The surface this nanobody covered was almost entirely helical, a stretch of a GSKIP domain-containing protein from Symbiodiniaceae where hydrophobic side chains lay among polar and charged ones.

The target sequence was: MLEPRPLAEDLYHYKEHYQDMFHELEIIRAVPGEPTAHFRLVSRLPSRRTVEVLLSESAFHVQKDSQEESTLRDAKFESFEQLLSSLDGAEVFGTRLCDLVSQRLREDAGDAKSEADDADL

The nanobody began as: EVQLVESGGGLVQPGGSLRLSCAASGRIFSPYLMGWYRQAPGKGRELVAGIYISVGATGYADSVKGRFTISRDNAKNTLYLQMNSLRPEDTAVYYCAFVQMRSLLALGGLTAYWGQGTLVTVSS

The predicted pose of the binder on its target:
């Protein structure tokens, strides 16, 4: 028997832990046990594009897009990462993700940039 | 529990090219990020390029964009870095990294595996 996906928990997770990947994630509706959740996502500068997304067990379904000639309106994605990659472009998304991971790895290791980096020898 | 073996470093003249390889083995599960980091003498380790496997999205440091290309052979779990138009400031030990990504919730719990490094020297 399949368990319902915890959509509300997933959405709060994206908002809390992926915040470097967007300007704003506004939860419109996320009720535990409901089959869908709704959120609004605002991309970072310079575009600050806004999409409204219906989240279900099967898809991230773009309902609205602030871009007038949208290729994303009514599009469906299987993961949040696919949505972000499509919204920002794969190169911008990839760079941001790699930078986030690198920052976290440095923080965990107690970033050891040497004093030599400050000396012009 | 992931082992990484780098190869392909060496001495090359400015403007030259090198191709680095990193073979990954062990317990490998999607999603993960693989990437190349480098460390010049007396400096900290910095990101060069990475690839997030579940989407295939790539990222590059600004200093290497347009010159370096990261790619992966899915069948062999092998990561490549094609380095073109090399400059003296690219001189560094290059490290392959494997980062298990399913633990983003607690980034303090990230598991990263590193290779031993391969030296790239760009000098005339």
């Amino acid at each position: 028997m399949l368990e319902p996906r915890p959509l509300a928990e997933d959405l709060y997770h994206y908002k809390e832990h992926y915040q470097d990947m967007f300007h704003e994630l506004e939860i419109i509706r996320a009720v535990p046990g409901e089959p869908t959740a709704h959120f609004r996502l605002v991309s970072r500068l310079p575009s600050r594009r806004t999409v409204e997304v219906l989240l279900s067990e099967s898809a991230f379904h773009v309902q609205k897009d602030s871009q007038e000639e949208s290729t994303l309106r009514d599009a469906k994605f299987e993961s949040f990462e696919q949505l972000l990659s499509s919204l920002d472009g794969a190169e911008v998304f990839g760079t941001r993700l790699c930078d986030l991971v690198s920052q976290r790895l440095r923080e965990d290791a107690g970033d050891a940039k040497s004093e030599a980096d400050d000396a012009d020898l | 529990e992931v082992q990484l073996v780098e190869s392909g470093g060496g001495l090359v003249q400015p403007g030259g090219s090198l191709r680095l390889s990193c073979a990954a083995s062990g317990r490998i599960f999607s999603p993960y990020l693989m990437g190349w980091y480098r460390q010049a003498p007396g400096k900290g380790r910095e990101l060069v390029a990475g690839i997030y496997i579940s989407v295939g999205a790539t990222g590059y440091a600004d200093s290497v964009k347009g010159r370096f290309t990261i790619s992966r052979d899915n069948a062999k779990n092998t990561l490549y870095l094609q380095m073109n138009s090399l400059r003296p400031e690219d001189t560094a030990v290059y490290y392959c990294a494997f980062v298990q990504m399913r633990s983003l919730l607690a980034l303090g719990g990230l598991t990263a595996y590193w290779g031993q490094g391969t030296l790239v020297t760009v000098s005339s």

Residue numbers run sequentially along each chain and follow no antibody scheme. Every structure and outcome here was predicted by computation, and none was verified by experiment.

We begin in the binder's CDR3 with Val99Leu, where the valine rested against target Val101. The predicted effect on binding was strongly unfavorable. The nanobody could no longer be placed reliably, leaving no new contacts to inspect. Leucine is hydrophobic too, but its longer reach may have spoiled the fit.

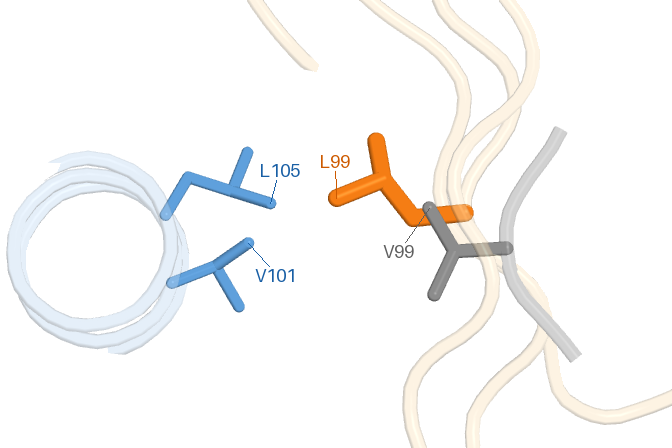
Val99Leu is shown near target Val101 and Leu105, with the old side chain gray, the new one orange and target residues blue. Dashes in these pictures mark polar contacts in a single prediction; a bond that most other predictions lack is treated as absent in the text.

Gly50Leu added a side chain in CDR2, where glycine only grazed target Cys98. Placed in the starting design, it seemed unfavorable to predicted binding. No trustworthy complex emerged, perhaps because leucine needed room that glycine had left free.

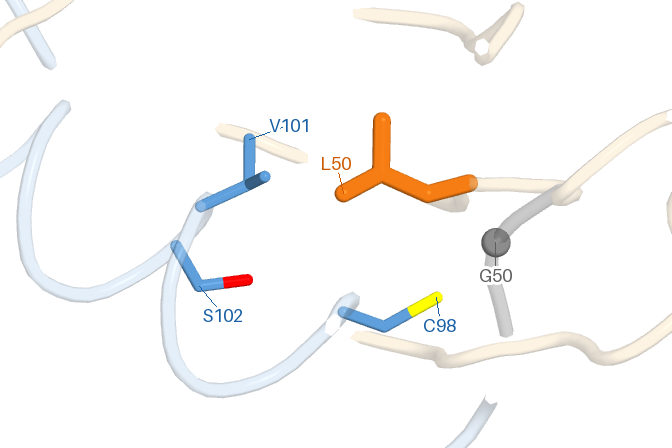
Gly50Leu is shown with target Cys98, Val101 and Ser102.

Gly50Tyr offered an aromatic ring at the same spot beside target Cys98. Relative to the start, it made the nanobody a much poorer predicted binder. Its placement was again uncertain, and a rigid ring would plausibly be hard to accommodate.

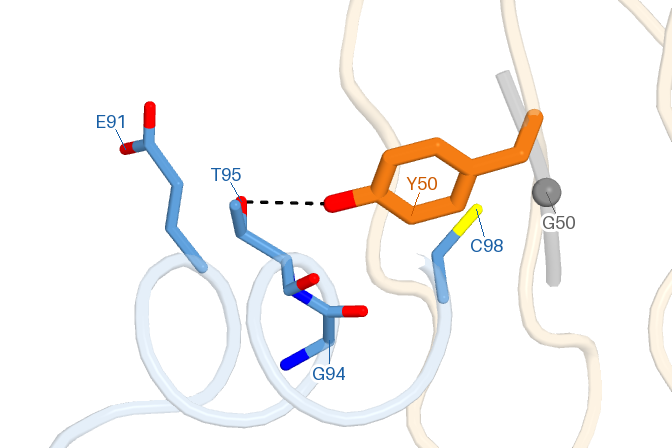
Gly50Tyr is shown with target Glu91, Gly94, Thr95 and Cys98.

Gly50Gln put a flexible, polar side chain near target Cys98. With it, the modelled association deteriorated sharply, and no dependable arrangement was found. Flexibility and polarity apparently did not help, so the starting design stood.

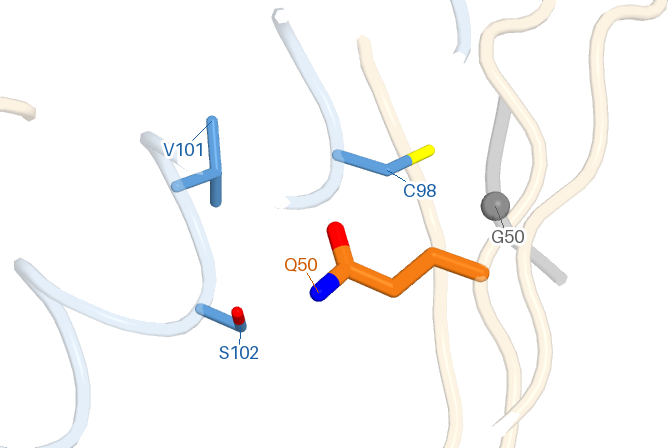
Gly50Gln is shown with target Cys98, Val101 and Ser102.

Tyr52Phe removed the hydroxyl from a CDR2 ring that lay against target Glu81, Phe93 and Leu97. The computed verdict was favorable, and this became the best design so far. The binder shifted, setting the ring against target Leu97, Cys98 and Val101, a nonpolar patch that probably suited phenylalanine better. Binder Tyr32 gained a hydrogen bond to target Glu81, although binder Leu33, Val99 and Met101 each gave up a contact.

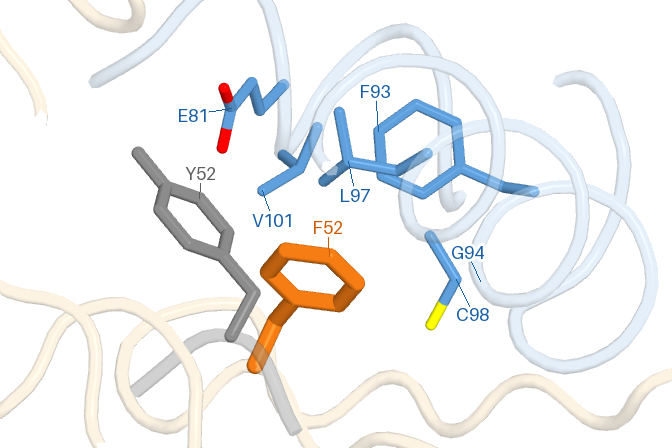
Tyr52Phe is shown with target Glu81, Phe93, Gly94, Leu97, Cys98 and Val101.

On that background, Ala106Gly removed a CDR3 methyl group that brushed target His13, Tyr18 and Glu81. It appeared to harm predicted binding. Glycine kept only a faint touch on target Tyr18, and as the binder moved, its Tyr32 lost target Glu81 and its Phe52 lost target Val101. Alanine may have been helping to hold the loop in shape.

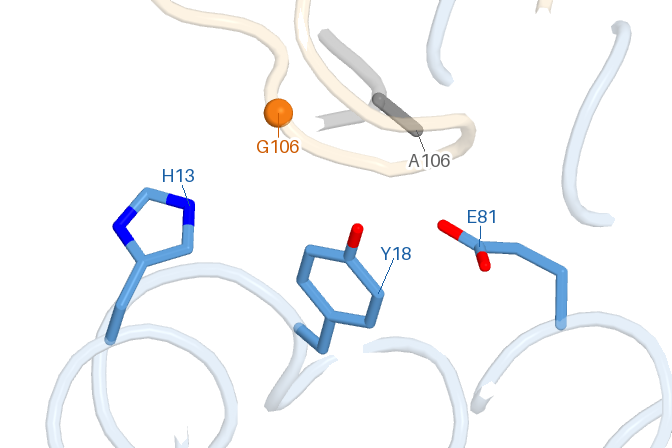
Ala106Gly is shown with target His13, Tyr18 and Glu81.

Thr58His changed a CDR2 residue that only skimmed target Ala90, Glu91, Gly94 and Thr95. It made the nanobody a better predicted binder and was carried forward with Phe52. Histidine settled against target Ala90 and Glu91, and its backbone hydrogen-bonded to that of Ala90. Binder Ser54 and Gly56 gained backbone hydrogen bonds to target Gln82 and Ser85, respectively, suggesting that the whole loop sat more snugly.

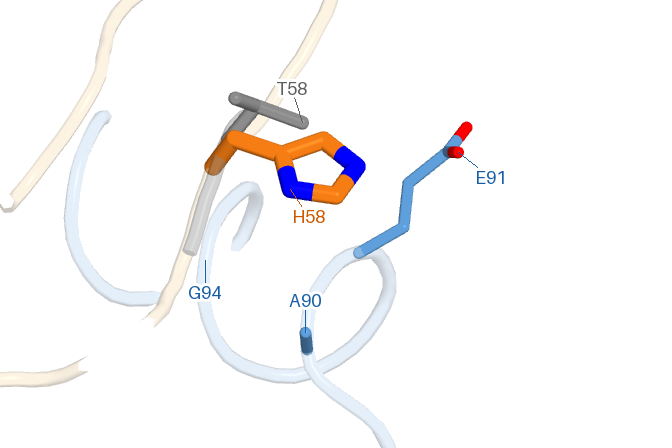
Thr58His is shown with target Ala90, Glu91 and Gly94.

Leu105Tyr replaced a CDR3 leucine that now leaned on target Asp10, His13 and Tyr14. The modelled association improved, and Tyr105 joined Phe52 and His58. In a shifted complex, the tyrosine met target His17 and Tyr18, whose rings probably made good partners for its own. Binder Phe52 also reached target Gly94, and binder Val55 reached target Leu97, although CDR3 surrendered contacts with target Leu100 and Leu105.

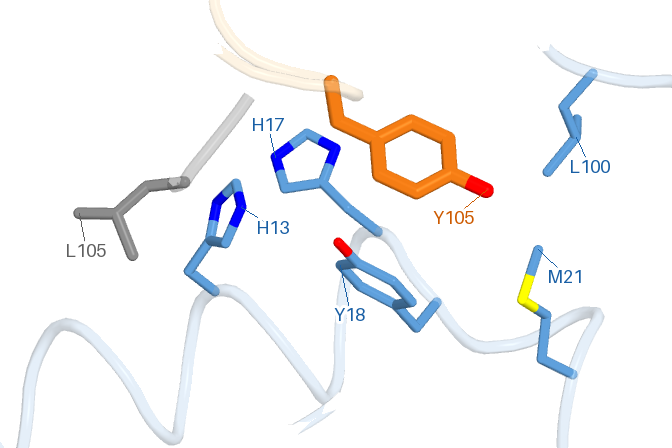
Leu105Tyr is shown with target His13, His17, Tyr18, Met21 and Leu100, the old binder laid onto the new pose.

His58Thr restored the original residue where histidine held target Ala90 and Glu91. The prediction for binding was strongly unfavorable. Threonine made only glancing contacts, without the backbone hydrogen bond, and binder Tyr37 lost its packing against target Ser102. Either residue has the backbone atoms for that bond, so the histidine side chain probably helped to position them.

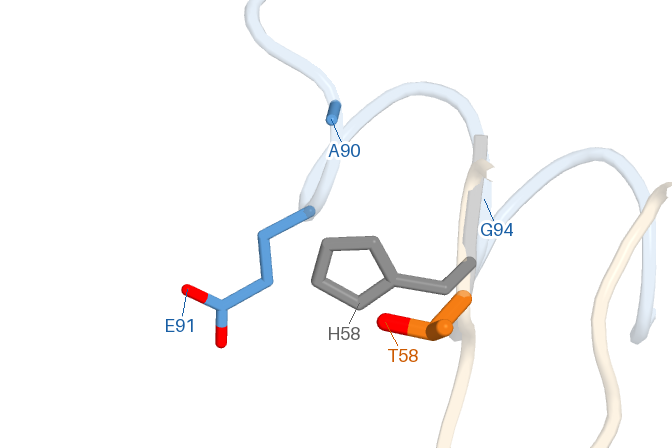
His58Thr is shown with target Ala90, Glu91 and Gly94.

Gly50Ser made a small addition to the CDR2 glycine that still grazed target Cys98. In the best design so far, it seemed very damaging to predicted binding, and it gave no reliable complex. Since even serine was not tolerated, this position may have required either the absence of a side chain or glycine's backbone freedom.

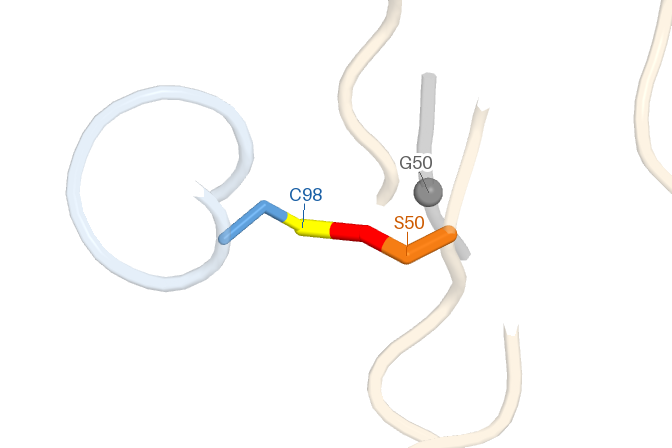
Gly50Ser is shown with target Cys98.

Ala57Arg put a long, charged side chain where a CDR2 alanine nestled against target Ala90. It made the nanobody a far poorer predicted binder. The model could not settle on a placement, so crowding at this spot is only a guess.

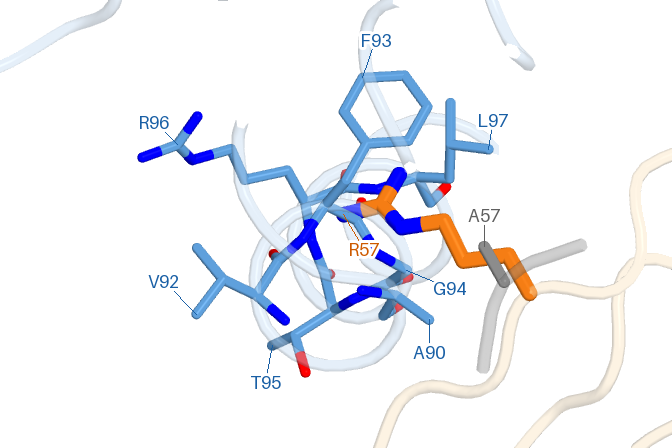
Ala57Arg is shown with target Ala90 and Val92 through Leu97, the variant laid onto the earlier design's pose.

Val55Thr exchanged a methyl for a hydroxyl on a CDR2 residue touching target Glu81, Phe93 and Leu97. The computed association deteriorated greatly. The binder shifted, and threonine traded target Leu97 for Gln82, while binder Ser54 lost its hydrogen bond to that glutamine. Because the two side chains are similar in shape, polarity beside a hydrophobic patch was the likely cost.

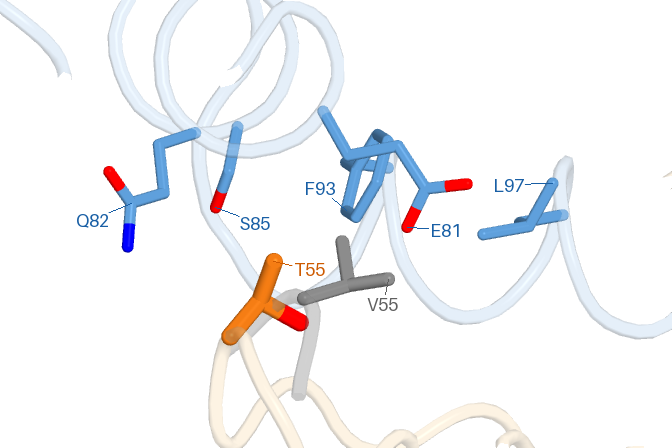
Val55Thr is shown with target Glu81, Gln82, Ser85, Phe93 and Leu97.

Ala57Ile brought a branched hydrophobic group to the alanine's place against target Ala90. Its predicted effect was unfavorable. Isoleucine lay against target Phe93 instead, and the displaced binder formed new framework hydrogen bonds, but its Tyr32 and Leu33 left target Val101 and its Tyr37 lost a hydrogen bond to target Ser102. As with arginine, size seemed the probable difficulty.

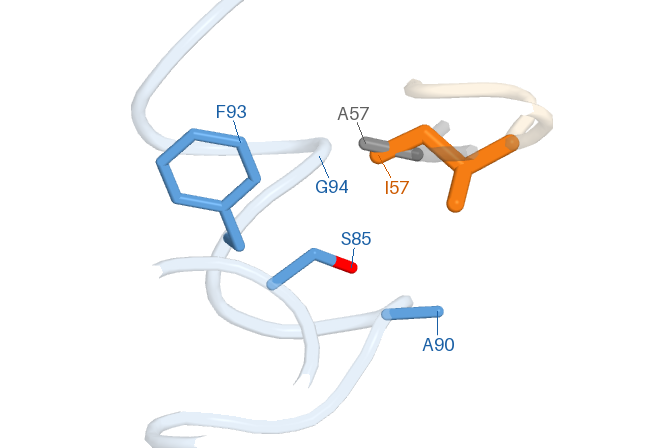
Ala57Ile is shown with target Ser85, Ala90, Phe93 and Gly94.

Tyr105Arg replaced the CDR3 ring resting on target His17 and Tyr18. It appeared highly unfavorable to predicted binding. Arginine formed a salt bridge with target Asp10, but the ring contacts vanished, and the shift drew binder Phe52 off target Gly94 and binder Val55 off target Leu97. A charge pair that must compete with water probably could not repay that packing.

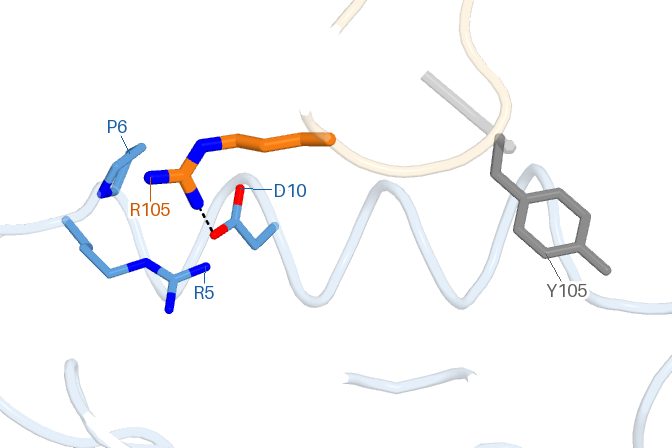
Tyr105Arg is shown with target Arg5, Pro6 and Asp10, the old binder laid onto the new pose.

Ala106Ser added a hydroxyl to the CDR3 alanine, which by now lightly touched target Arg104. The result was a poorer predicted binder. Serine merely brushed target His13 and Tyr18, and in the altered complex binder Leu104 lost its backbone hydrogen bond to target Arg104. Together with the glycine result, this suggested that alanine mattered through loop shape more than direct contact.

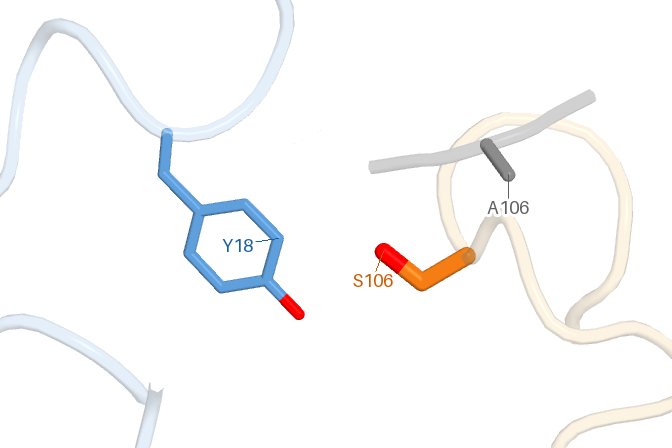
Ala106Ser is shown with target Tyr18, the old binder laid onto the new pose.

Phe52Tyr returned the hydroxyl to the CDR2 ring seated on target Gly94, Leu97, Cys98 and Val101. With it, the modelled association fell off steeply. The ring went back to target Glu81, Phe93 and Leu97, and binder Tyr32 lost its hold on target Glu81 and Val101. This largely mirrored the earlier exchange, supporting the idea that the hydroxyl did not suit the nonpolar patch.

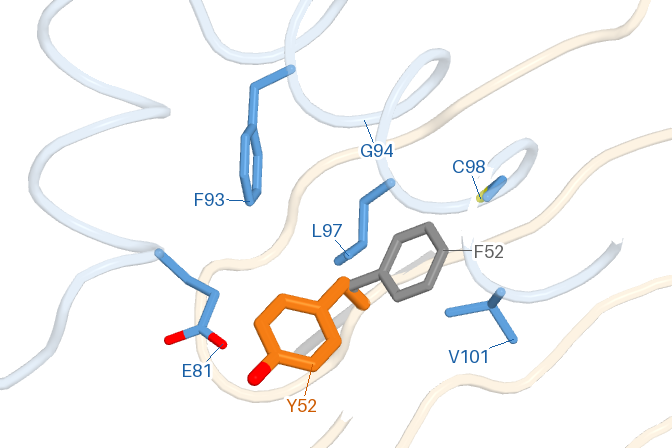
Phe52Tyr is shown with target Glu81, Phe93, Gly94, Leu97, Cys98 and Val101.

Leu33Trp enlarged a CDR1 residue in contact with target Val101. The computed call on binding was unfavorable. Tryptophan spread across target Leu97, Cys98 and Val101, but the binder moved and its Tyr32 lost target Glu81 and Val101. The larger ring may have won its contacts at its neighbor's expense.

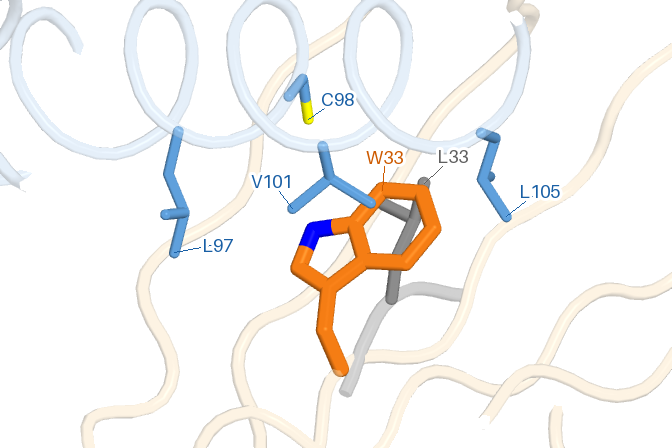
Leu33Trp is shown with target Leu97, Cys98, Val101 and Leu105.

Gly59Leu added bulk where CDR2 passed lightly over target Glu91, Gly94, Thr95 and Cys98. It seemed severely detrimental to predicted binding. No credible arrangement remained to explain why, though glycine may have been letting the strand lie close to the target helix.

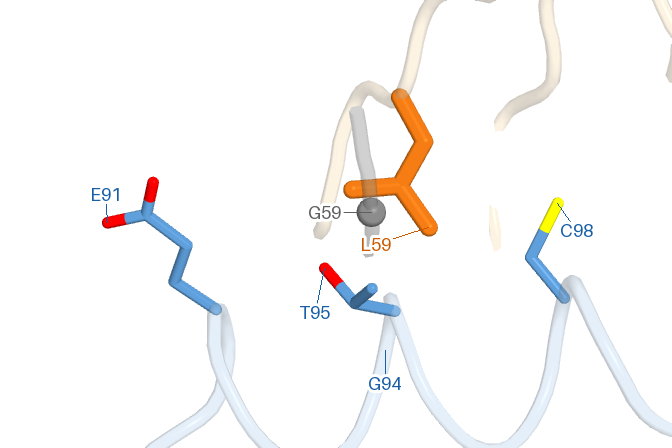
Gly59Leu is shown with target Glu91, Gly94, Thr95 and Cys98.

The best design overall therefore carried Tyr52Phe/Thr58His/Leu105Tyr. It was predicted to be a far better binder than the start, and its interface was modelled with confidence.

Its sequence was: EVQLVESGGGLVQPGGSLRLSCAASGRIFSPYLMGWYRQAPGKGRELVAGIFISVGAHGYADSVKGRFTISRDNAKNTLYLQMNSLRPEDTAVYYCAFVQMRSLYALGGLTAYWGQGTLVTVSS

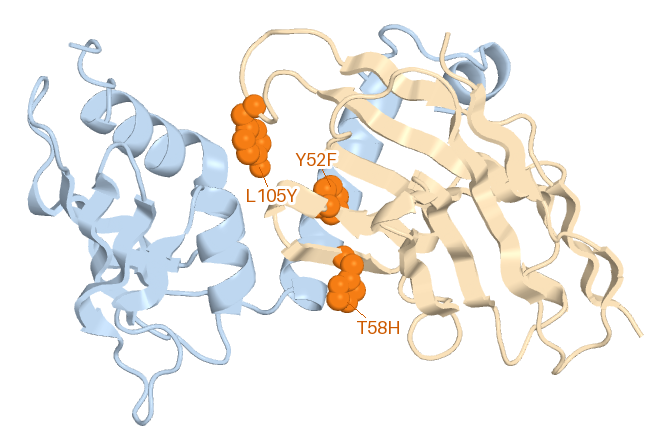
The whole final complex is shown with the target pale blue, the binder pale orange and the side chains from Tyr52Phe/Thr58His/Leu105Tyr as orange spheres.

So what did this target want from a binder? The predictions favored phenylalanine at binder position 52, against target Leu97, Cys98 and Val101, with a nonpolar valine at 55 beside target Phe93 and Leu97. They favored histidine at binder position 58, next to target Ala90 and Glu91, and an aromatic tyrosine at 105, against target His17 and Tyr18. Around these, binder Tyr32, Tyr37 and the CDR2 backbone supplied hydrogen bonds.

The predictions also favored keeping the binder's small residues: glycine at 50 and 59, and alanine at 57 and 106. They argued against extra bulk at binder positions 33 and 99, a hydroxyl at 52 or 55, and giving up the ring at 105 for a salt bridge.